Designing a minibinder against Spore-associated protein A

An arginine, with its long, positively charged side chain, stands on a strand of Spore-associated protein A from Actinomycetes, amid a site built from strands and adjoining loops. A helical minibinder of 89 residues faces this site with its first and third helices. Nothing here was tested at the bench: the structures and all effects on binding are a model's predictions.

Target sequence: MKRSSRVAILASATAMAASGIAVTAPSAYAHSESELPGICGSSSYFIVNDGGGIGGKAKRPVTTPSGARWGYVYLLYSNSTGKNCVVTLKTTYHGTPSLTVAELRVQDGDRPVDKGDYTHYADVQGNAAGRCVSYRGIIWDPKNSVMASGGRSSWGNCG

Starting binder sequence: MSFREFIEEVNEEYWDLEYEAEKYSIPEKVKKAIEFLEKQYEKLKKEELSSGDFEKFFEYMEYFFSRLLGGDKNAKKLVKKAIKKLKEE

Backbone model:
């Protein structure tokens, strides 16, 4: 959930009775990579390969000009829908509203963007079947004084 | 406009430059980086922004161009020289 309220509550109270969701008190704010498929809206999403990414996966640091890492941006794909998903996951400022952006660019296609004052993440999906994509994430600090950016501007994942 | 809004616009134009430049040689990337720097600096001078915002602007330019030029140290030095020249004006 990219909106501020529901994911911030992941550590506590409100969903326990409805679904039996095991909510833990996360020391690192517990938005792990296992949550990314749900953020993208389907358990079928998986993190794709990106040779310039962390561990050869489409996971790139979102960094400030000074080199501080404030989060990660991911590119995912769903075999069941044929869509790509970009998630910008906050680590620094996790739980505090700040401008957060996830952007997918489809070669010769759309540039869908999710941008808002989010507490945990931004996410956007797009149809890129058969076309190359690029992906980008942005995280601002809560005072709007410093921008962190990351992603891959070059085309890739052309399936 | 605010400095945040200005840098957001610069970042959008930079991202377009970065991906268009995928096909360029390193010397062409340096030329485009300097053209981009000069264009954005002229826009910055027209904004009512603080001297601290100018310093932040140049920090962002070095940050963007470090990504654009990859690991090419000589190309980075050329762009850093262009930035230094503008700072001294």
């Amino acid at each position: 959930m990219k909106r501020s309220s529901r994911v911030a509550i992941l550590a506590s109270a409100t969903a326990m009775a409805a679904s039996g969701i095991a909510v833990t008190a996360p020391s690192a704010y517990a938005h792990s990579e296992s949550e990314l498929p749900g953020i993208c809206g389907s358990s079928s999403y998986f993190i794709v390969n990106d040779g310039g990414g962390i561990g050869g996966k489409a996971k790139r640091p979102v960094t400030t000009p000074s080199g501080a890492r404030w989060g990660y941006v991911y590119l995912l794909y769903s075999n069941s829908t044929g869509k790509n998903c970009v998630v910008t996951l906050k680590t620094t400022y996790h739980g505090t509203p700040s401008l957060t952006v996830a952007e997918l660019r489809v070669q010769d296609g759309d540039r869908p963007v999710d941008k808002g004052d989010y507490t945990h993440y931004a996410d956007v999906q797009g149809n890129a079947a058969g076309r190359c994509v690029s992906y980008r994430g942005i995280i601002w600090d809560p005072k709007n004084s410093v921008m962190a950016s990351g992603g891959r501007s070059s085309w890739g994942n052309c399936g | 406009m605010s400095f945040r809004e200005f840098i957001e616009e610069v970042n959008e134009e930079y991202w377009d430059l970065e991906y268009e430049a995928e096909k360029y040689s390193i010397p062409e990337k340096v030329k485009k980086a300097i053209e981009f720097l000069e264009k954005q600096y002229e826009k910055l001078k027209k904004e009512e922004l603080s001297s601290g915002d100018f310093e932040k602007f140049f920090e962002y330019m070095e940050y963007f161009f470090s990504r654009l030029l990859g690991g090419d140290k000589n190309a980075k030095k050329l762009v850093k020289k262009a930035i230094k020249k503008l700072k001294e004006e």

Each variant makes one substitution in the best design so far and is compared with that design.

1. Problem: Binder Glu18, in the first helix, lies against target Ser153 and hydrogen-bonds to it. Is the binder improved by p.Glu18His? Solution: It appears not; predicted binding hardly changes. Histidine keeps both the hydrogen bond and the packing, so another polar side chain seems able to serve this serine. The starting design stays.

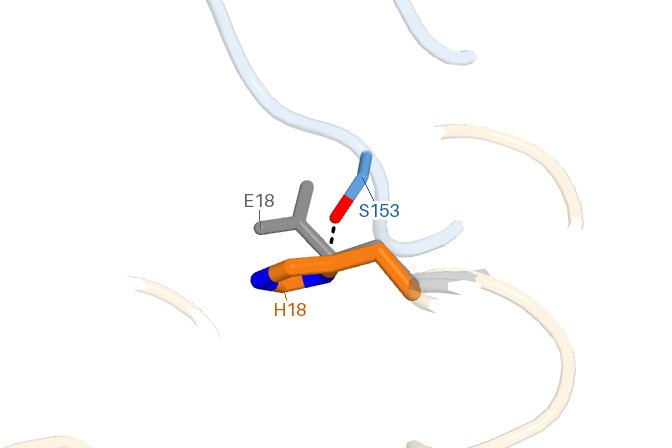
The p.Glu18His substitution beside target Ser153, with the old side chain in gray, the new one in orange and target residues in blue. Throughout, dashed lines are the polar contacts of just the one model drawn; the discussion ignores those that don't recur across predictions.

2. Problem: Binder Tyr19, also in the first helix, hydrogen-bonds to target Arg105 and packs against it, Ser153 and Trp155. Weaker or stronger: the binder with p.Tyr19Gln? Solution: Much stronger, by prediction. Glutamine still bonds to Arg105 and rests on Ser153 and Trp155, but adds hydrogen bonds to target Ser134 and the Ser153 backbone. Its flexible amide, both donor and acceptor, probably fits this polar cluster better than a rigid ring. Gln19 is carried forward.

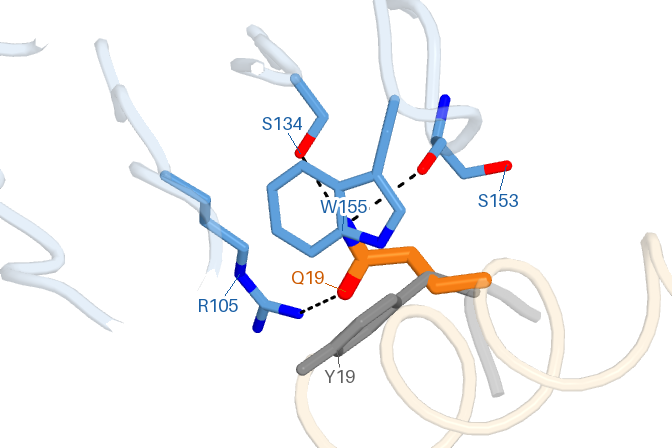
The p.Tyr19Gln substitution among target Arg105, Ser134, Ser153 and Trp155.

3. Problem: Binder Gln19 now bonds to target Arg105, Ser134 and the Ser153 backbone. What is the verdict on p.Gln19Met? Solution: Detrimental to predicted binding. Methionine packs against target Arg105, Ser153 and Trp155, but the hydrogen bonds are gone. Since the side chains are similar in length, glutamine's polar tip is probably what matters. Gln19 stays.

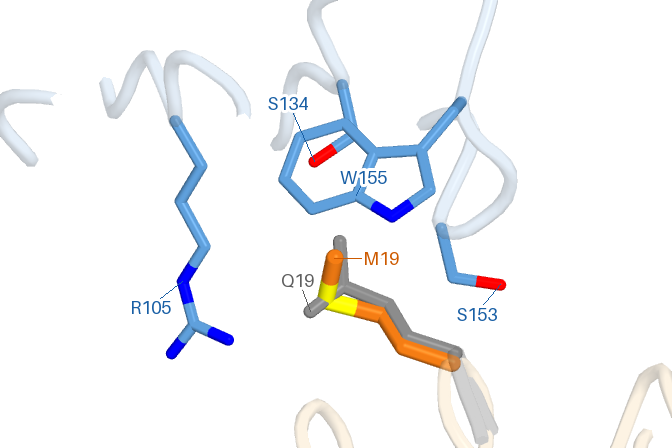
The p.Gln19Met substitution with target Arg105, Ser134, Ser153 and Trp155.

4. Problem: Binder Trp15, midway along the first helix, lies across target Arg105, Tyr135, Arg136, Arg152 and Ser153. Does p.Trp15Phe improve the binder? Solution: Apparently not; computed binding is much the same. Phenylalanine loses Tyr135 but keeps the other partners. Aromatic faces sit well against arginines, and the smaller ring seems sufficient. Trp15 is retained.

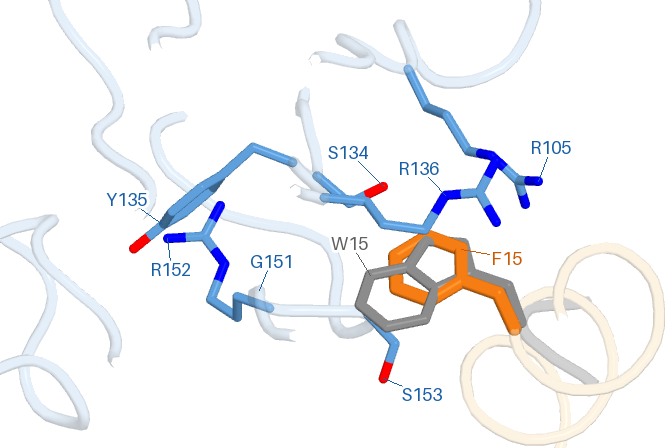
The p.Trp15Phe substitution with nearby target residues, including Arg105, Tyr135, Arg136, Arg152 and Ser153.

5. Problem: Binder Glu22, near the end of the first helix, rests against Ser154 in a target loop. Is binding weaker or stronger with p.Glu22Asp? Solution: Stronger, the model predicts. The shorter aspartate only grazes Ser154, and no new contact appears, so the contacts do not explain the gain. Asp22 joins Gln19 in the best design so far.

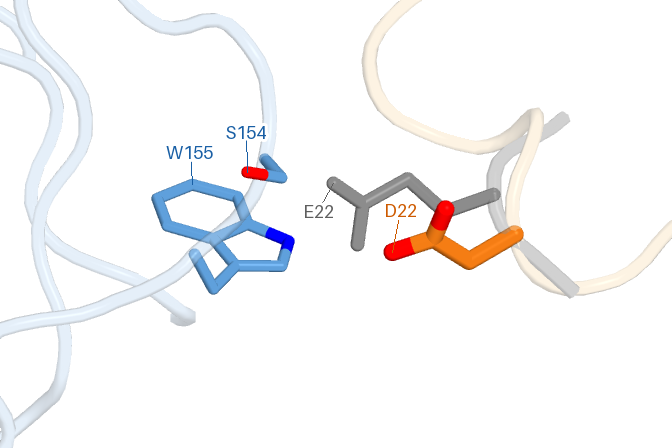
The p.Glu22Asp substitution near target Ser154 and Trp155.

6. Problem: Binder Glu8, early in the first helix, forms a salt bridge with target Lys115 and leans on Trp140. How does p.Glu8Met fare? Solution: It is predicted to be beneficial. Methionine gives up the salt bridge and packs against target Ile138 as well as Trp140. Covering this hydrophobic patch may be worth more than the ion pair, though neighbors shift too: binder Arg4 gains a hydrogen bond to target Asn144, and binder Glu18 a salt bridge to target Arg136. Met8 is carried forward.

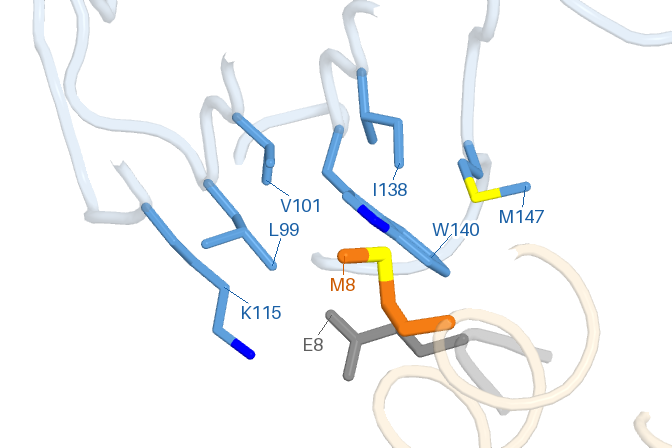
The p.Glu8Met substitution with nearby target residues, including Lys115, Ile138 and Trp140.

7. Problem: Binder Glu12, in the first helix, pairs with target Arg105 but sits near the like charge of target Glu103. Is the binder improved by p.Glu12Asp? Solution: It appears not; the prediction barely moves. Aspartate pairs with target Arg136 instead and remains close to Glu103, which looks like an even exchange. Glu12 stays.

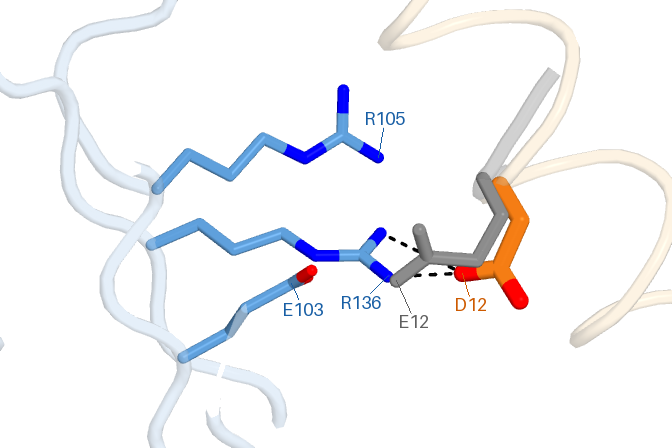
The p.Glu12Asp substitution among target Glu103, Arg105 and Arg136.

8. Problem: With Met8 and Asp22 in place, binder Trp15 touches target Glu103, Arg105, Ser134, Tyr135, Arg136 and Ser153. Weaker or stronger: this binder with p.Trp15Phe? Solution: Neither, as modelled. Phenylalanine again lies against target Arg105, Arg136, Arg152 and Ser153. That shared footing on the arginines and Ser153 seems to matter more than tryptophan's extra reach. Trp15 is kept.

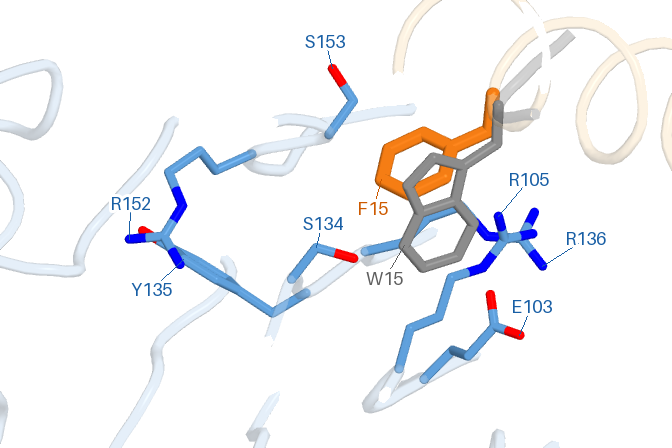
The p.Trp15Phe substitution with surrounding target residues, including Glu103, Arg105, Arg136, Arg152 and Ser153.

9. Problem: Binder Asn11, in the first helix, packs against target Met147. What is the verdict on p.Asn11Tyr? Solution: Neutral for predicted binding. Tyrosine keeps Met147 and reaches target Arg136, Ile138 and Ser149, but binder Trp15 loses touch with target Glu103, Ser134 and Tyr135. The larger ring may gain ground at its neighbor's expense. Asn11 remains.

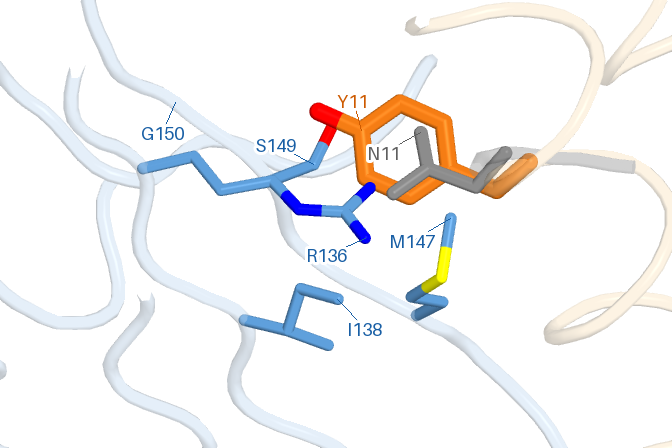
The p.Asn11Tyr substitution near target Arg136, Ile138, Met147 and Ser149.

10. Problem: Binder Tyr24 sits in a loop and has no lasting contact with the target. Does p.Tyr24Ser make a better binder? Solution: It seems not; expected binding is about the same. Serine also stays clear of the target, so side-chain size probably matters little here. Tyr24 is left in place.

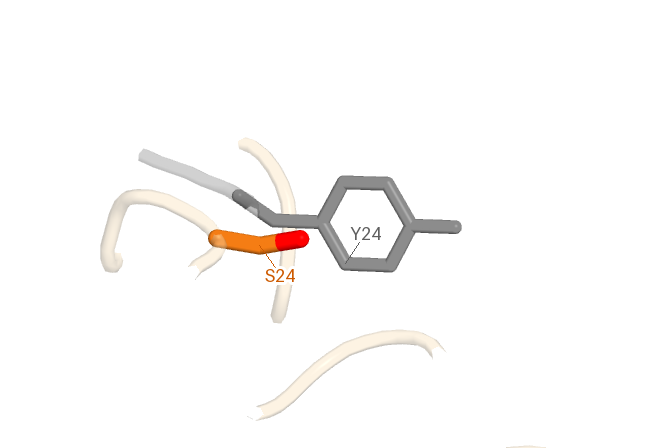
The p.Tyr24Ser substitution, with no target residue close enough to be drawn.

11. Problem: Binder Glu12 is attracted by target Arg105 and lies near the repelling Glu103. Is binding weaker or stronger after the charge reversal p.Glu12Arg? Solution: Neither, by prediction. Arginine forms a salt bridge with Glu103 and a backbone hydrogen bond with Arg105, but brings its positive charge close to that arginine. On this mixed surface, either sign apparently meets both a partner and an opponent. Glu12 stays.

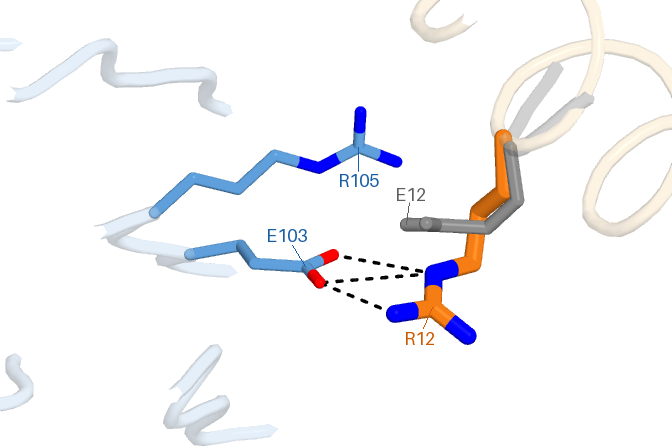
The p.Glu12Arg substitution beside target Glu103 and Arg105.

12. Problem: Binder Asp16, in the first helix, forms salt bridges with target Arg105 and Arg111. What is the verdict on p.Asp16Thr? Solution: Strongly detrimental, in the model. Threonine manages a hydrogen bond to Arg105, but the salt bridges vanish. A neutral hydroxyl is probably a poor replacement for a carboxylate between positive charges. Asp16 is retained.

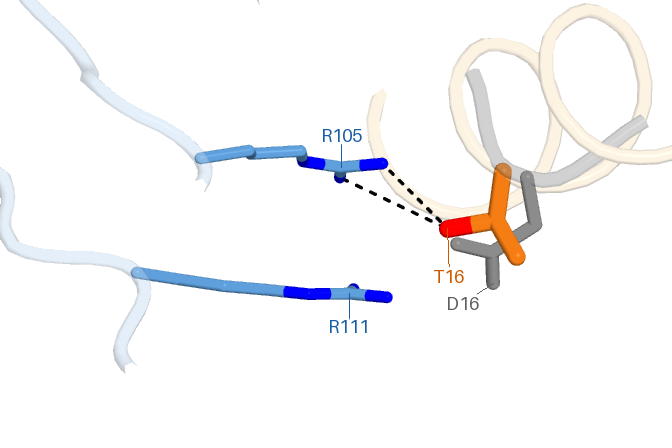
The p.Asp16Thr substitution with target Arg105 and Arg111.

13. Problem: Binder Glu20, late in the first helix, hydrogen-bonds to target Trp155. Is the binder improved by p.Glu20Asp? Solution: Apparently not; computed binding is little changed. The shorter aspartate has no persistent target contact, which suggests that the lost bond contributes little. Glu20 stays.

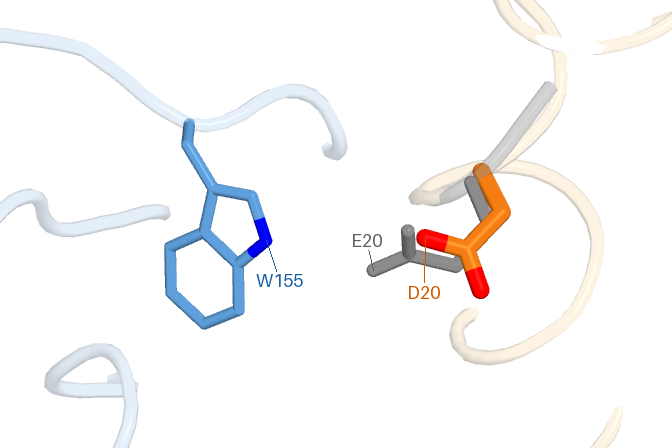
The p.Glu20Asp substitution near target Trp155.

14. Problem: Binder Gln19 bonds to target Arg105, Ser134 and the Ser153 backbone while packing against Ser153 and Trp155. Weaker or stronger: the current binder with p.Gln19Tyr, restoring the original residue? Solution: Far weaker, as predicted by the model. Tyrosine now touches only Trp155, and binder Glu18 loses its salt bridge to target Arg136. The ring again seems unable to reproduce the amide's bonding pattern. Gln19 is kept.

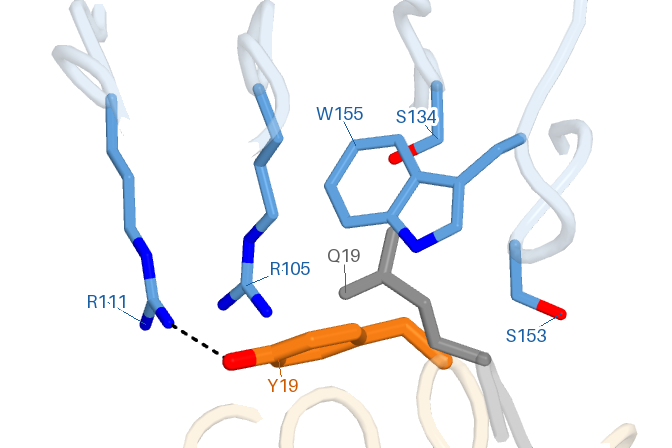
The p.Gln19Tyr substitution with target Arg105, Arg111, Ser134, Ser153 and Trp155.

15. Problem: Binder Glu18 now pairs with target Arg136 as well as bonding to and resting on Ser153. How does p.Glu18Val fare? Solution: It is detrimental to predicted binding. Valine makes no polar contact and only brushes Ser153. Since histidine was tolerated in the starting design, the need may be for reach and hydrogen bonding more than for negative charge. Glu18 remains.

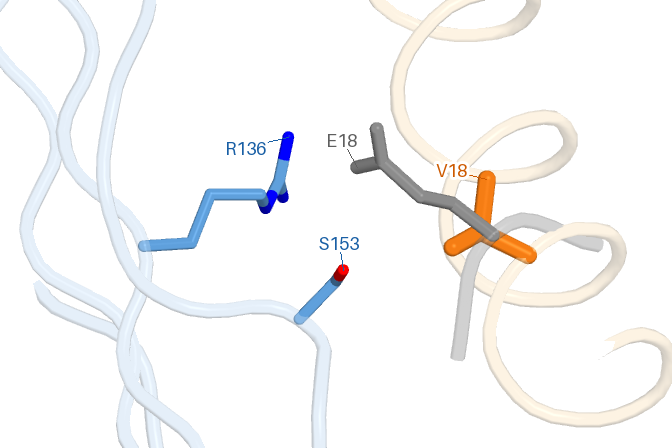
The p.Glu18Val substitution near target Arg136 and Ser153.

16. Problem: The neutral amide of binder Gln19 links target Arg105, Ser134 and the Ser153 backbone. Is the binder improved by p.Gln19Arg? Solution: It appears not; predicted binding worsens sharply. Arginine keeps the backbone bond and packs against target Arg105, Ser153 and Trp155, but no longer bonds to Arg105 or Ser134. Like methionine and tyrosine, it misses part of the network, and its charge probably adds repulsion from Arg105. Gln19 stays.

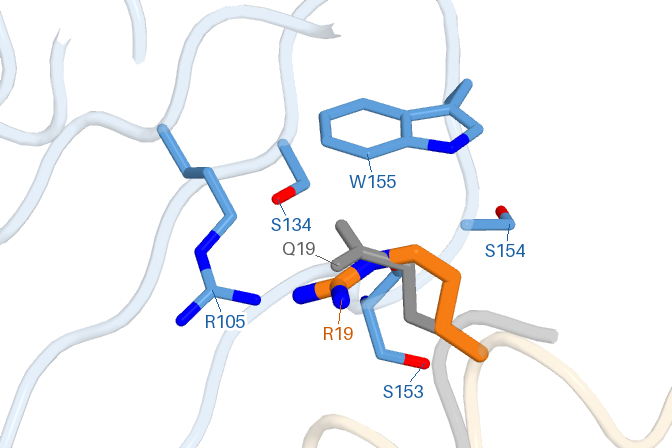
The p.Gln19Arg substitution among target Arg105, Ser134, Ser153, Ser154 and Trp155.

The best design overall is variant 6, carrying p.Glu8Met/p.Tyr19Gln/p.Glu22Asp. It is predicted to bind far better than the starting design, and its interface is modelled with confidence.

Final binder sequence: MSFREFIMEVNEEYWDLEQEADKYSIPEKVKKAIEFLEKQYEKLKKEELSSGDFEKFFEYMEYFFSRLLGGDKNAKKLVKKAIKKLKEE

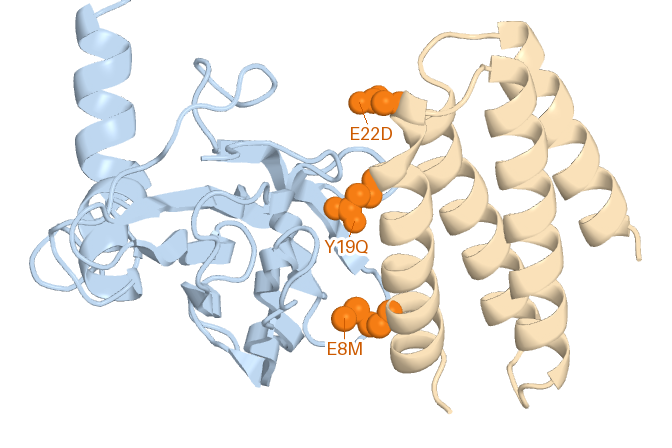
The whole final complex, with the target in pale blue, the binder in pale orange and the side chains that differ from the start as orange spheres.

What does this target want from a binder? Above all, the predictions favor a close polar match around target Arg105: aspartate at binder position 16 to pair with Arg105 and Arg111, and glutamine at 19 to bond with Arg105, Ser134 and the Ser153 backbone. Beside these, they favor a polar side chain at binder position 18 that reaches target Ser153, and accept either tryptophan or phenylalanine at 15 against the arginines. At binder position 8 they prefer hydrophobic methionine over target Ile138 and Trp140, and at 22 they prefer aspartate to glutamate, for reasons that remain unclear.

Binder Arg4 and Ile7 also rest on target Trp140, while Tyr60, Tyr63 and Phe64 of the binder's third helix cover the region of target Thr64, Pro65 and Met147. These were never varied, so their preferences are unknown. Binder positions 11, 12, 20 and 24 tolerate the substitutions tried, without predicted gain. The predictions argue against losing the acid at binder position 16, putting a short nonpolar residue at 18, or replacing the amide at 19 with a nonpolar, aromatic or positively charged side chain.